The target is the SWIRM domain of lysine-specific histone demethylase 1 homolog 1 from rice (Oryza sativa subsp. japonica).

Target sequence: ARELDAEALIALAAGFPADSLSEDEVAAAVLPRIGGVDQTNYLVVRNHVLALWRSNPLSPVASNAALASIRAEHAHLVAAAHSFLSDHAYINFGLAPSVISL

Starting 90-residue minibinder: SPTKEEYLKLLKKNSGKNIDFLEKNYEKLSEEDKKMLKKLLRIKGGEPVDMKDIKYYKENAETVYGKTIYITLLYLNDIQELEKEIKADQ

In silico complex, binder last:
Amino acid sequence: ARELDAEALIALAAGFPADSLSEDEVAAAVLPRIGGVDQTNYLVVRNHVLALWRSNPLSPVASNAALASIRAEHAHLVAAAHSFLSDHAYINFGLAPSVISL
Amino acid sequence: SPTKEEYLKLLKKNSGKNIDFLEKNYEKLSEEDKKMLKKLLRIKGGEPVDMKDIKYYKENAETVYGKTIYITLLYLNDIQELEKEIKADQ
């Protein structure tokens, strides 16, 4: 069998099912409607945002940085995933206080 | 946004999920990663996070397992720092 997609494997390591909504995502109503093309696209986006964080966990993943690799028609899915992941401490955690006194 | 106590709870939940993933996959871990998993469990028990371990894993982790260890060290460091802040506020 082929290896899982690298971003799917990262999602599994973070405690998410790679190809479905987690219980936390359902409870948070990350999508207005479960199922269909929106859910498939959301899950790809959610896994990608996790992967962006995991590639450089010393810098926050900004919502606009996540958009850079995503089609504009999916911007609402990026917003949903980024907000959920950030609010639930799946991304943008462990950051040192900003070095403001340069 | 979450209170400090809510955030602490989320950090503990998510670090636990990462440790569970590592334990489920113990036999796939390198000997180095197995040793570090045992240390993660001691850190949950109160041993301070060693910043040299964070630096090492940041620079050297190549597998999903090594990256999971790195992220878990970050979670546990945040937990320890936040617990100090909460205690200082009492």

The site combines helical target residues, including L9, A13, D24 and R54, with loops around P57 and A89 to G94. The binder meets it mainly through helices 1 and 4. Every structure and binding effect described here is a computational prediction, not a measurement. Each round makes swaps in the parent sequence, the best binder so far.

## Round 1: Y7W, N14Y, D78Q

In the predictions, Y7W, N14Y and D78Q together appear to compromise binding. Binder Y7 rests against target A89, while binder N14 and D78 hydrogen-bond to the target backbone. Larger side chains may fit poorly there, but the variant cannot be placed reliably.

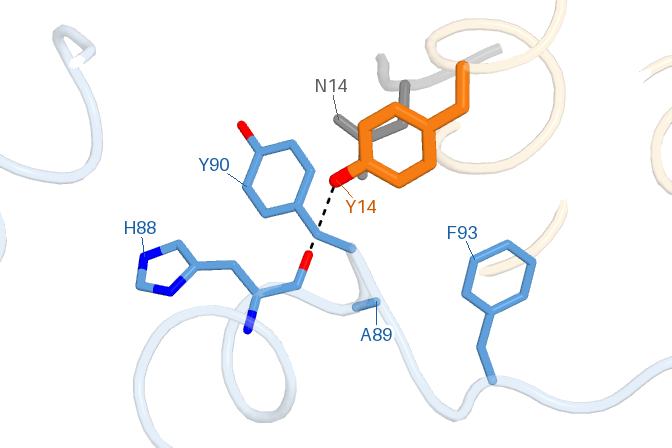
N14Y is shown near target H88, A89, Y90 and F93, with the old side chain gray, the new one orange and target residues blue. The close-ups each come from a single predicted structure, whose polar contacts are dashed; the discussion ignores those that don't recur across predictions.

## Round 2: L10K, D50E, L74I

Combining L10K, D50E and L74I is predicted to disfavor binding. Binder L10 and L74 lie against target H88 and P57 respectively, while binder loop residue D50 has no lasting contact. Added charge or altered branching could disturb the leucine contacts, though the new pose is uncertain.

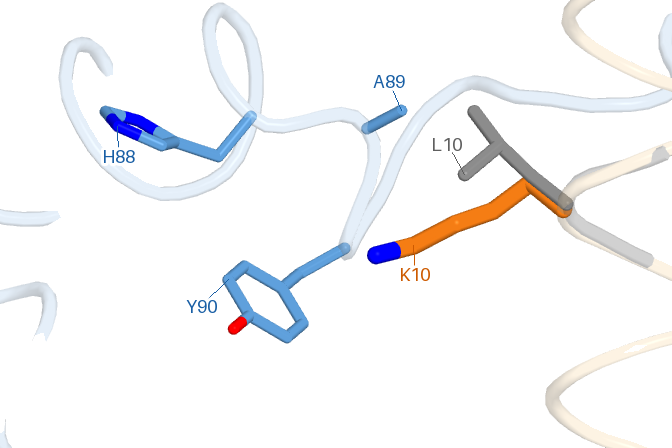
L10K appears near target H88, A89 and Y90, with the old binder overlaid on the new pose.

## Round 3: Y7N, N14A, G45P

Predicted affinity following Y7N, N14A and G45P turns out about unchanged, so the parent sequence stays. The swaps remove two helix 1 side chains that touch target A89, and put proline in helix 2. With no dependable pose, this tolerance is unexplained.

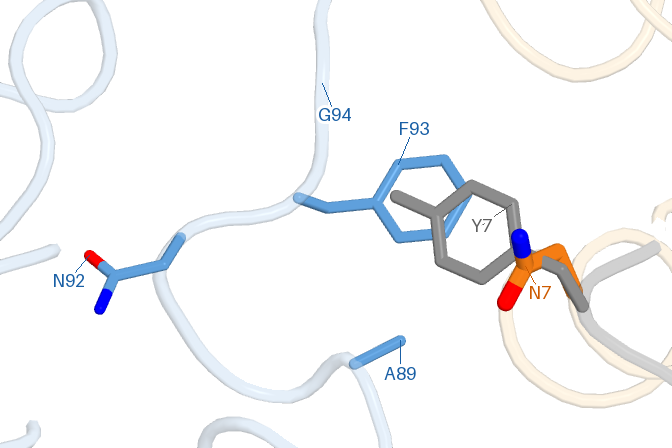
Y7N is shown with target A89, N92, F93 and G94.

## Round 4: L10R, K17L, L74F

With L10R, K17L and L74F in place, modelled engagement is worse than for the parent sequence. Binder K17 hydrogen-bonds to target Y90, which a leucine side chain cannot do, and two contacting leucines become bulkier residues. The pose is unresolved, and any of these swaps could contribute.

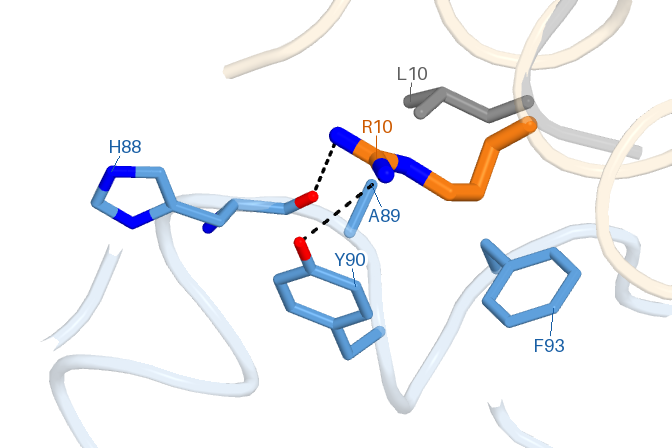
L10R appears near target H88, A89, Y90 and F93, with the old binder overlaid.

## Round 5: K13Y, T68Y, Y70V

If you make K13Y, T68Y and Y70V, predicted binding goes down. Tyrosine cannot keep binder K13's salt bridge to target D24. On helix 4, T68 only grazes target A13 and R54, and Y70 covers target P57. Where their replacements settle is unclear.

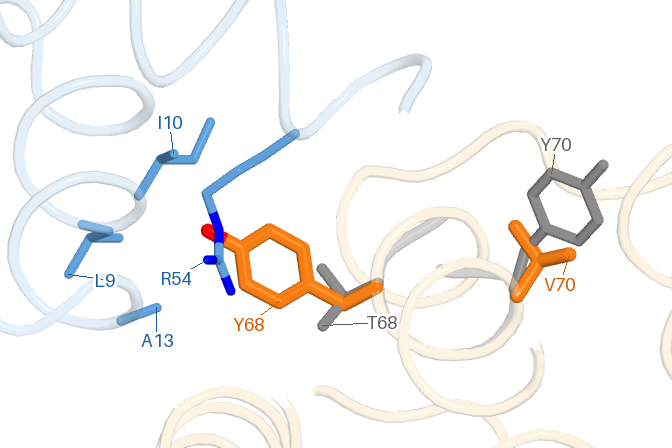
T68Y and Y70V appear with target L9, I10, A13 and R54, with the old binder overlaid.

## Round 6: L10N, K13H, K17V

L10N, K13H and K17V appear to compromise computed binding. Helix 1 gives up a hydrophobic side chain and the lysines reaching target D24 and Y90. Lost reach and charge are plausible causes, but no trustworthy pose confirms this.

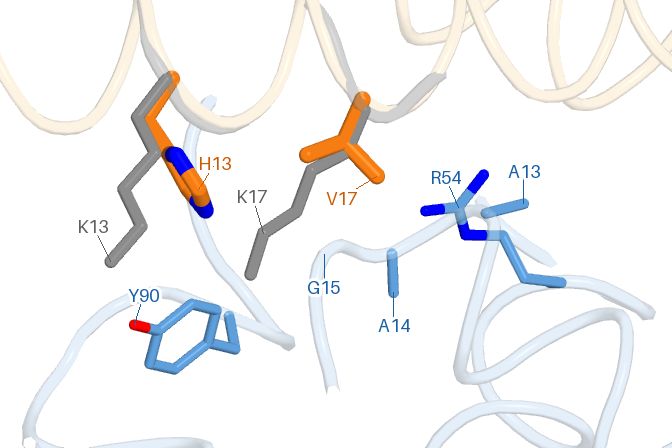
K17V and K13H appear with target G15, R54 and Y90, with the old binder overlaid.

## Round 7: K17F

K17F within the binding region is predicted to disfavor binding. The lysine lies along target G15 and donates a hydrogen bond to target Y90. Although the new placement is uncertain, this single swap suggests that a flexible chain with a polar tip suits the spot better than a ring.

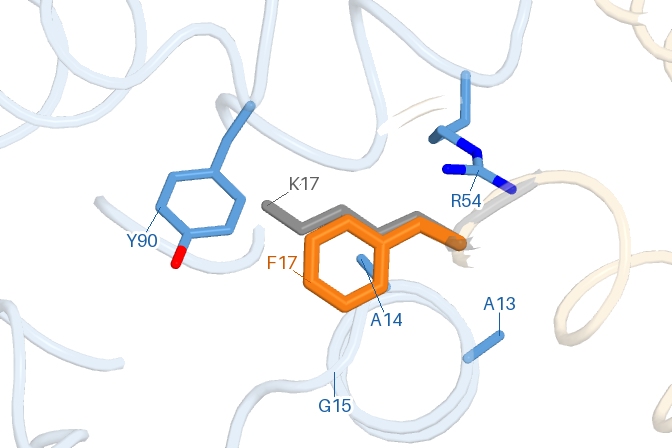
K17F appears with target G15, R54 and Y90, with the old binder overlaid.

## Round 8: N14L, Y75N, D78M

Computed affinity following N14L, Y75N and D78M turns out lower, with no settled pose. All three original side chains hydrogen-bond to the target backbone, at H88, A89 or G94. Leucine and methionine lack suitable polar groups, and asparagine probably lacks tyrosine's reach.

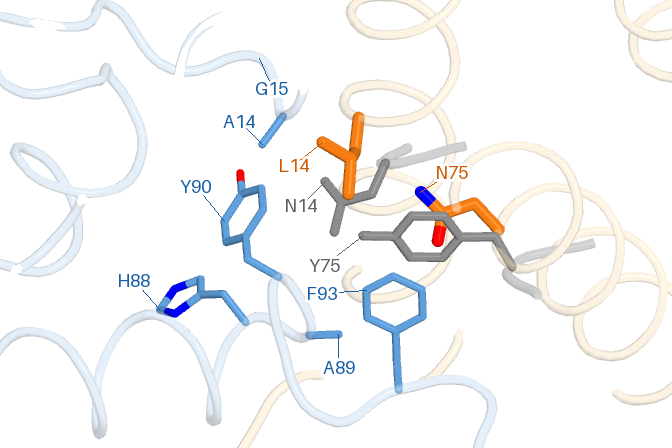
N14L and Y75N are shown with target H88, A89, Y90 and F93.

## Round 9: Y7W, N14W, L74V

With Y7W, N14W and L74V, the target is expected to be engaged less well than by the parent sequence. Two tryptophans may crowd target A89, while valine may fall short of target P57. The pose is too uncertain to check either idea.

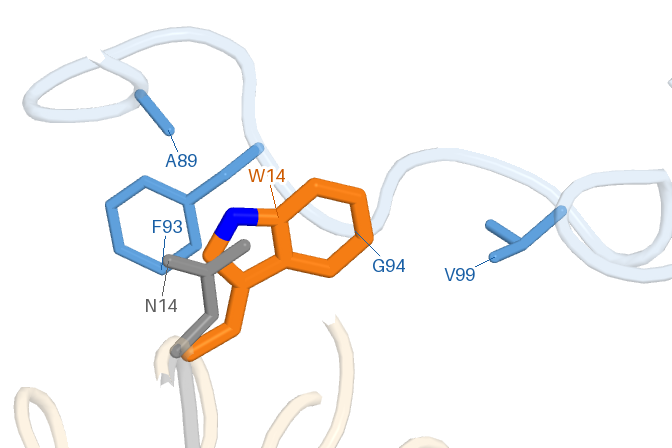
N14W appears with target A89, F93, G94 and V99, with the old binder overlaid.

## Round 10: N14A

If you make N14A alone, modelled binding goes down. No reliable pose emerges, but alanine lacks the amide that bonds to the backbone of target H88 and A89. The accompanying swaps in round 3 may have offset this cost.

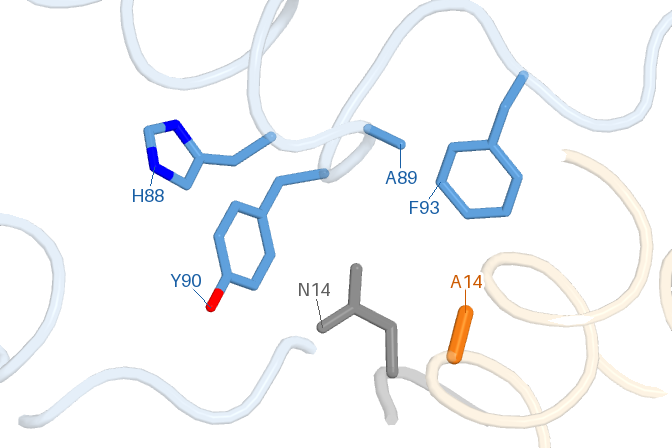
N14A is shown with target H88, A89, Y90 and F93.

## Round 11: G45R, K67N, I71V

G45R, K67N and I71V appear to boost predicted binding greatly, and this variant becomes the parent sequence. Binder K67 has no stable contact, whereas N67 nestles against target R54 and hydrogen-bonds to its backbone. Binder V71 keeps isoleucine's contacts with target R54, P57 and F93, and binder position 45 still has no steady partner. The new bond is an attractive explanation, but this round cannot separate the swaps.

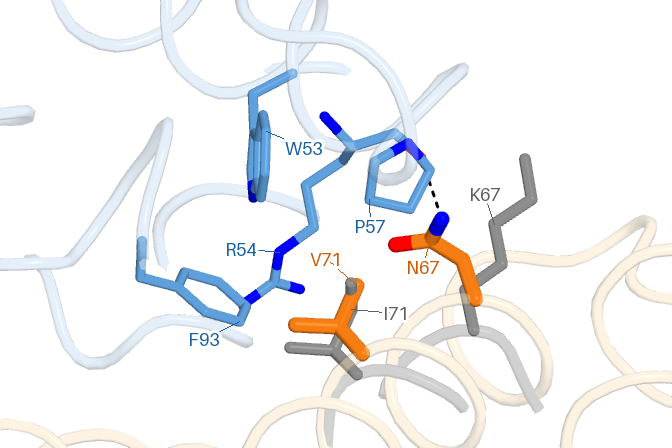
I71V and K67N are shown with target W53, R54, P57 and F93.

## Round 12: N67K

The reversal N67K strongly disfavors binding in the model. Lysine merely brushes target R54 and S55, and the backbone bond disappears. Since binder R45 and V71 remain, this isolates N67 as important here, probably because its short amide fits close to the backbone. Lysine also brings positive charge near an arginine.

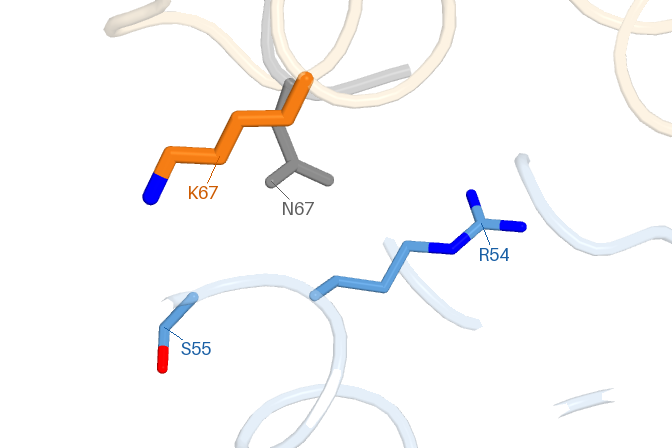
N67K is shown with target R54 and S55.

## Round 13: N14W, F21L, N67W

Predicted affinity following N14W, F21L and N67W turns out far lower. Both backbone-binding asparagines become bulky rings, and the binder loses the phenyl group covering target L9, L12 and A13. No credible pose remains, and the share due to F21L is unknown.

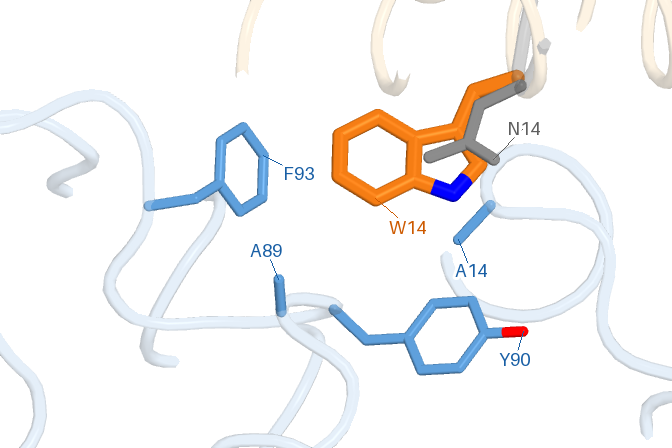
N14W appears with target A14, A89, Y90 and F93, with the old binder overlaid.

## Round 14: Y70Q

With Y70Q in place, modelled engagement is better than for the parent sequence, and the swap is carried forward. Glutamine still lies against target P57, so that contact does not require a ring. Nearby, binder T68 gains a hydrogen bond to target R54, suggesting an indirect benefit.

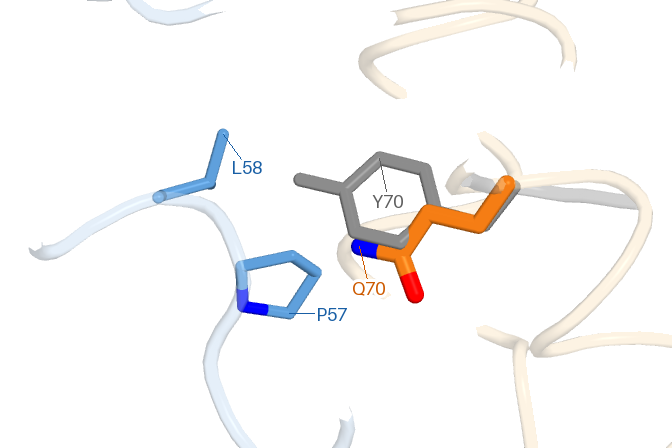
Y70Q is shown with target P57 and L58.

## Round 15: P2K

If you make P2K, predicted binding stays about level, and the swap is not kept. Unlike proline, K2 in the binder's N-terminal loop hydrogen-bonds to the backbone of target D87. Binder M51 gains packing against target L102 and binder E81 bonds to target S98, but binder N67 loses a hydrogen bond to target R54. These changes may cancel.

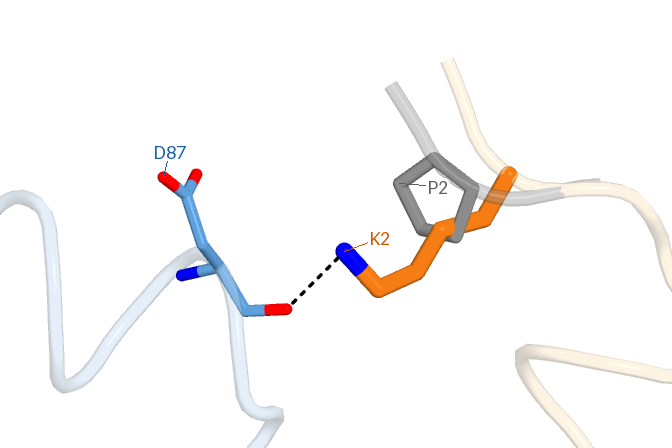
P2K is shown with target D87.

## Round 16: N14A

In the current parent sequence, N14A appears to compromise predicted binding severely, leaving no dependable pose. The helix 4 changes apparently cannot replace this asparagine's backbone bonds and its packing against target Y90.

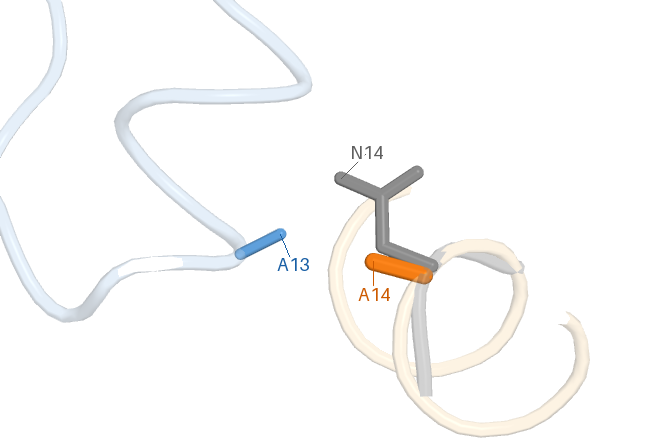
N14A appears with target A13, with the old binder overlaid.

## Round 17: P2K, Q70Y, T72I

Combining P2K, Q70Y and T72I slightly favors computed binding, and all three are kept. Binder K2 again reaches the backbone of target D87, and binder Y70 covers target P57. Binder position 72 has no steady contact before or after. Binder N77 gains a hydrogen bond to target S98, while binder N67 and T68 each lose one to target R54, and N67 loses its packing there. These contacts do not single out a cause.

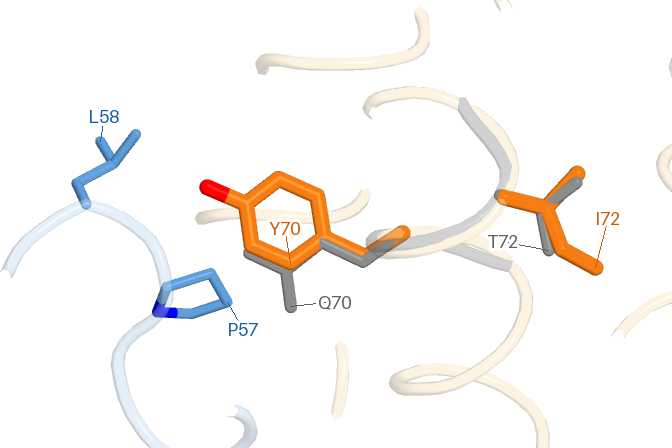
Q70Y and T72I are shown with target P57 and L58.

## What the predictions favor

The best design overall comes from round 17: SKTKEEYLKLLKKNSGKNIDFLEKNYEKLSEEDKKMLKKLLRIKRGEPVDMKDIKYYKENAETVYGNTIYVILLYLNDIQELEKEIKADQ

It carries P2K, G45R, K67N, I71V and T72I, and is predicted to bind far better than the start. Its confidently modelled interface still shows binder N67 bonded to the backbone of target R54.

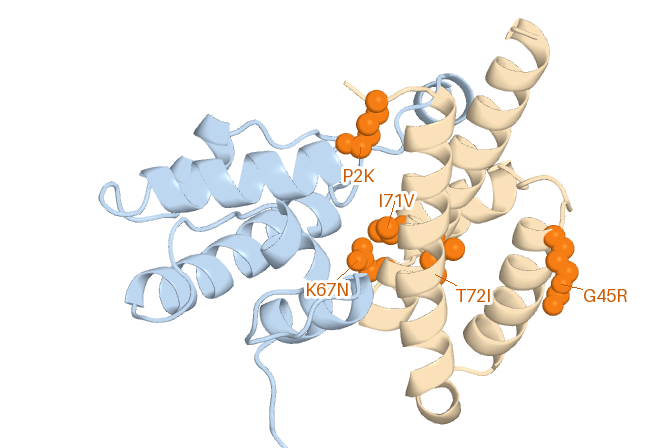
The final complex is shown with the target pale blue, the binder pale orange and side chains that differ from the start as orange spheres.

The predictions favor short amides that reach exposed target backbone: binder N14 at target H88 and A89, and binder N67 at target R54. Single swaps support both, and also binder K17, which in the final model pairs with target D24 and bonds to target Y90.

Other preferences rest on contacts and combined swaps. Binder K13 supplies positive charge for target D24, while binder Y75 and D78 bond to the backbone of target A89 and G94. Binder Y7 and L10 pack around target A89, binder F21 and V64 cover the nonpolar helix around target L9, and binder V71 and L74 meet target F93 and P57 respectively. Binder position 70 accepts glutamine or tyrosine, with glutamine favored in the only direct comparison.

On the binder, the predictions argue against alanine at 14, phenylalanine at 17 and lysine at 67. More tentatively, they disfavor bulky residues at 14, other nonpolar residues at 17, and polar or charged replacements for L10.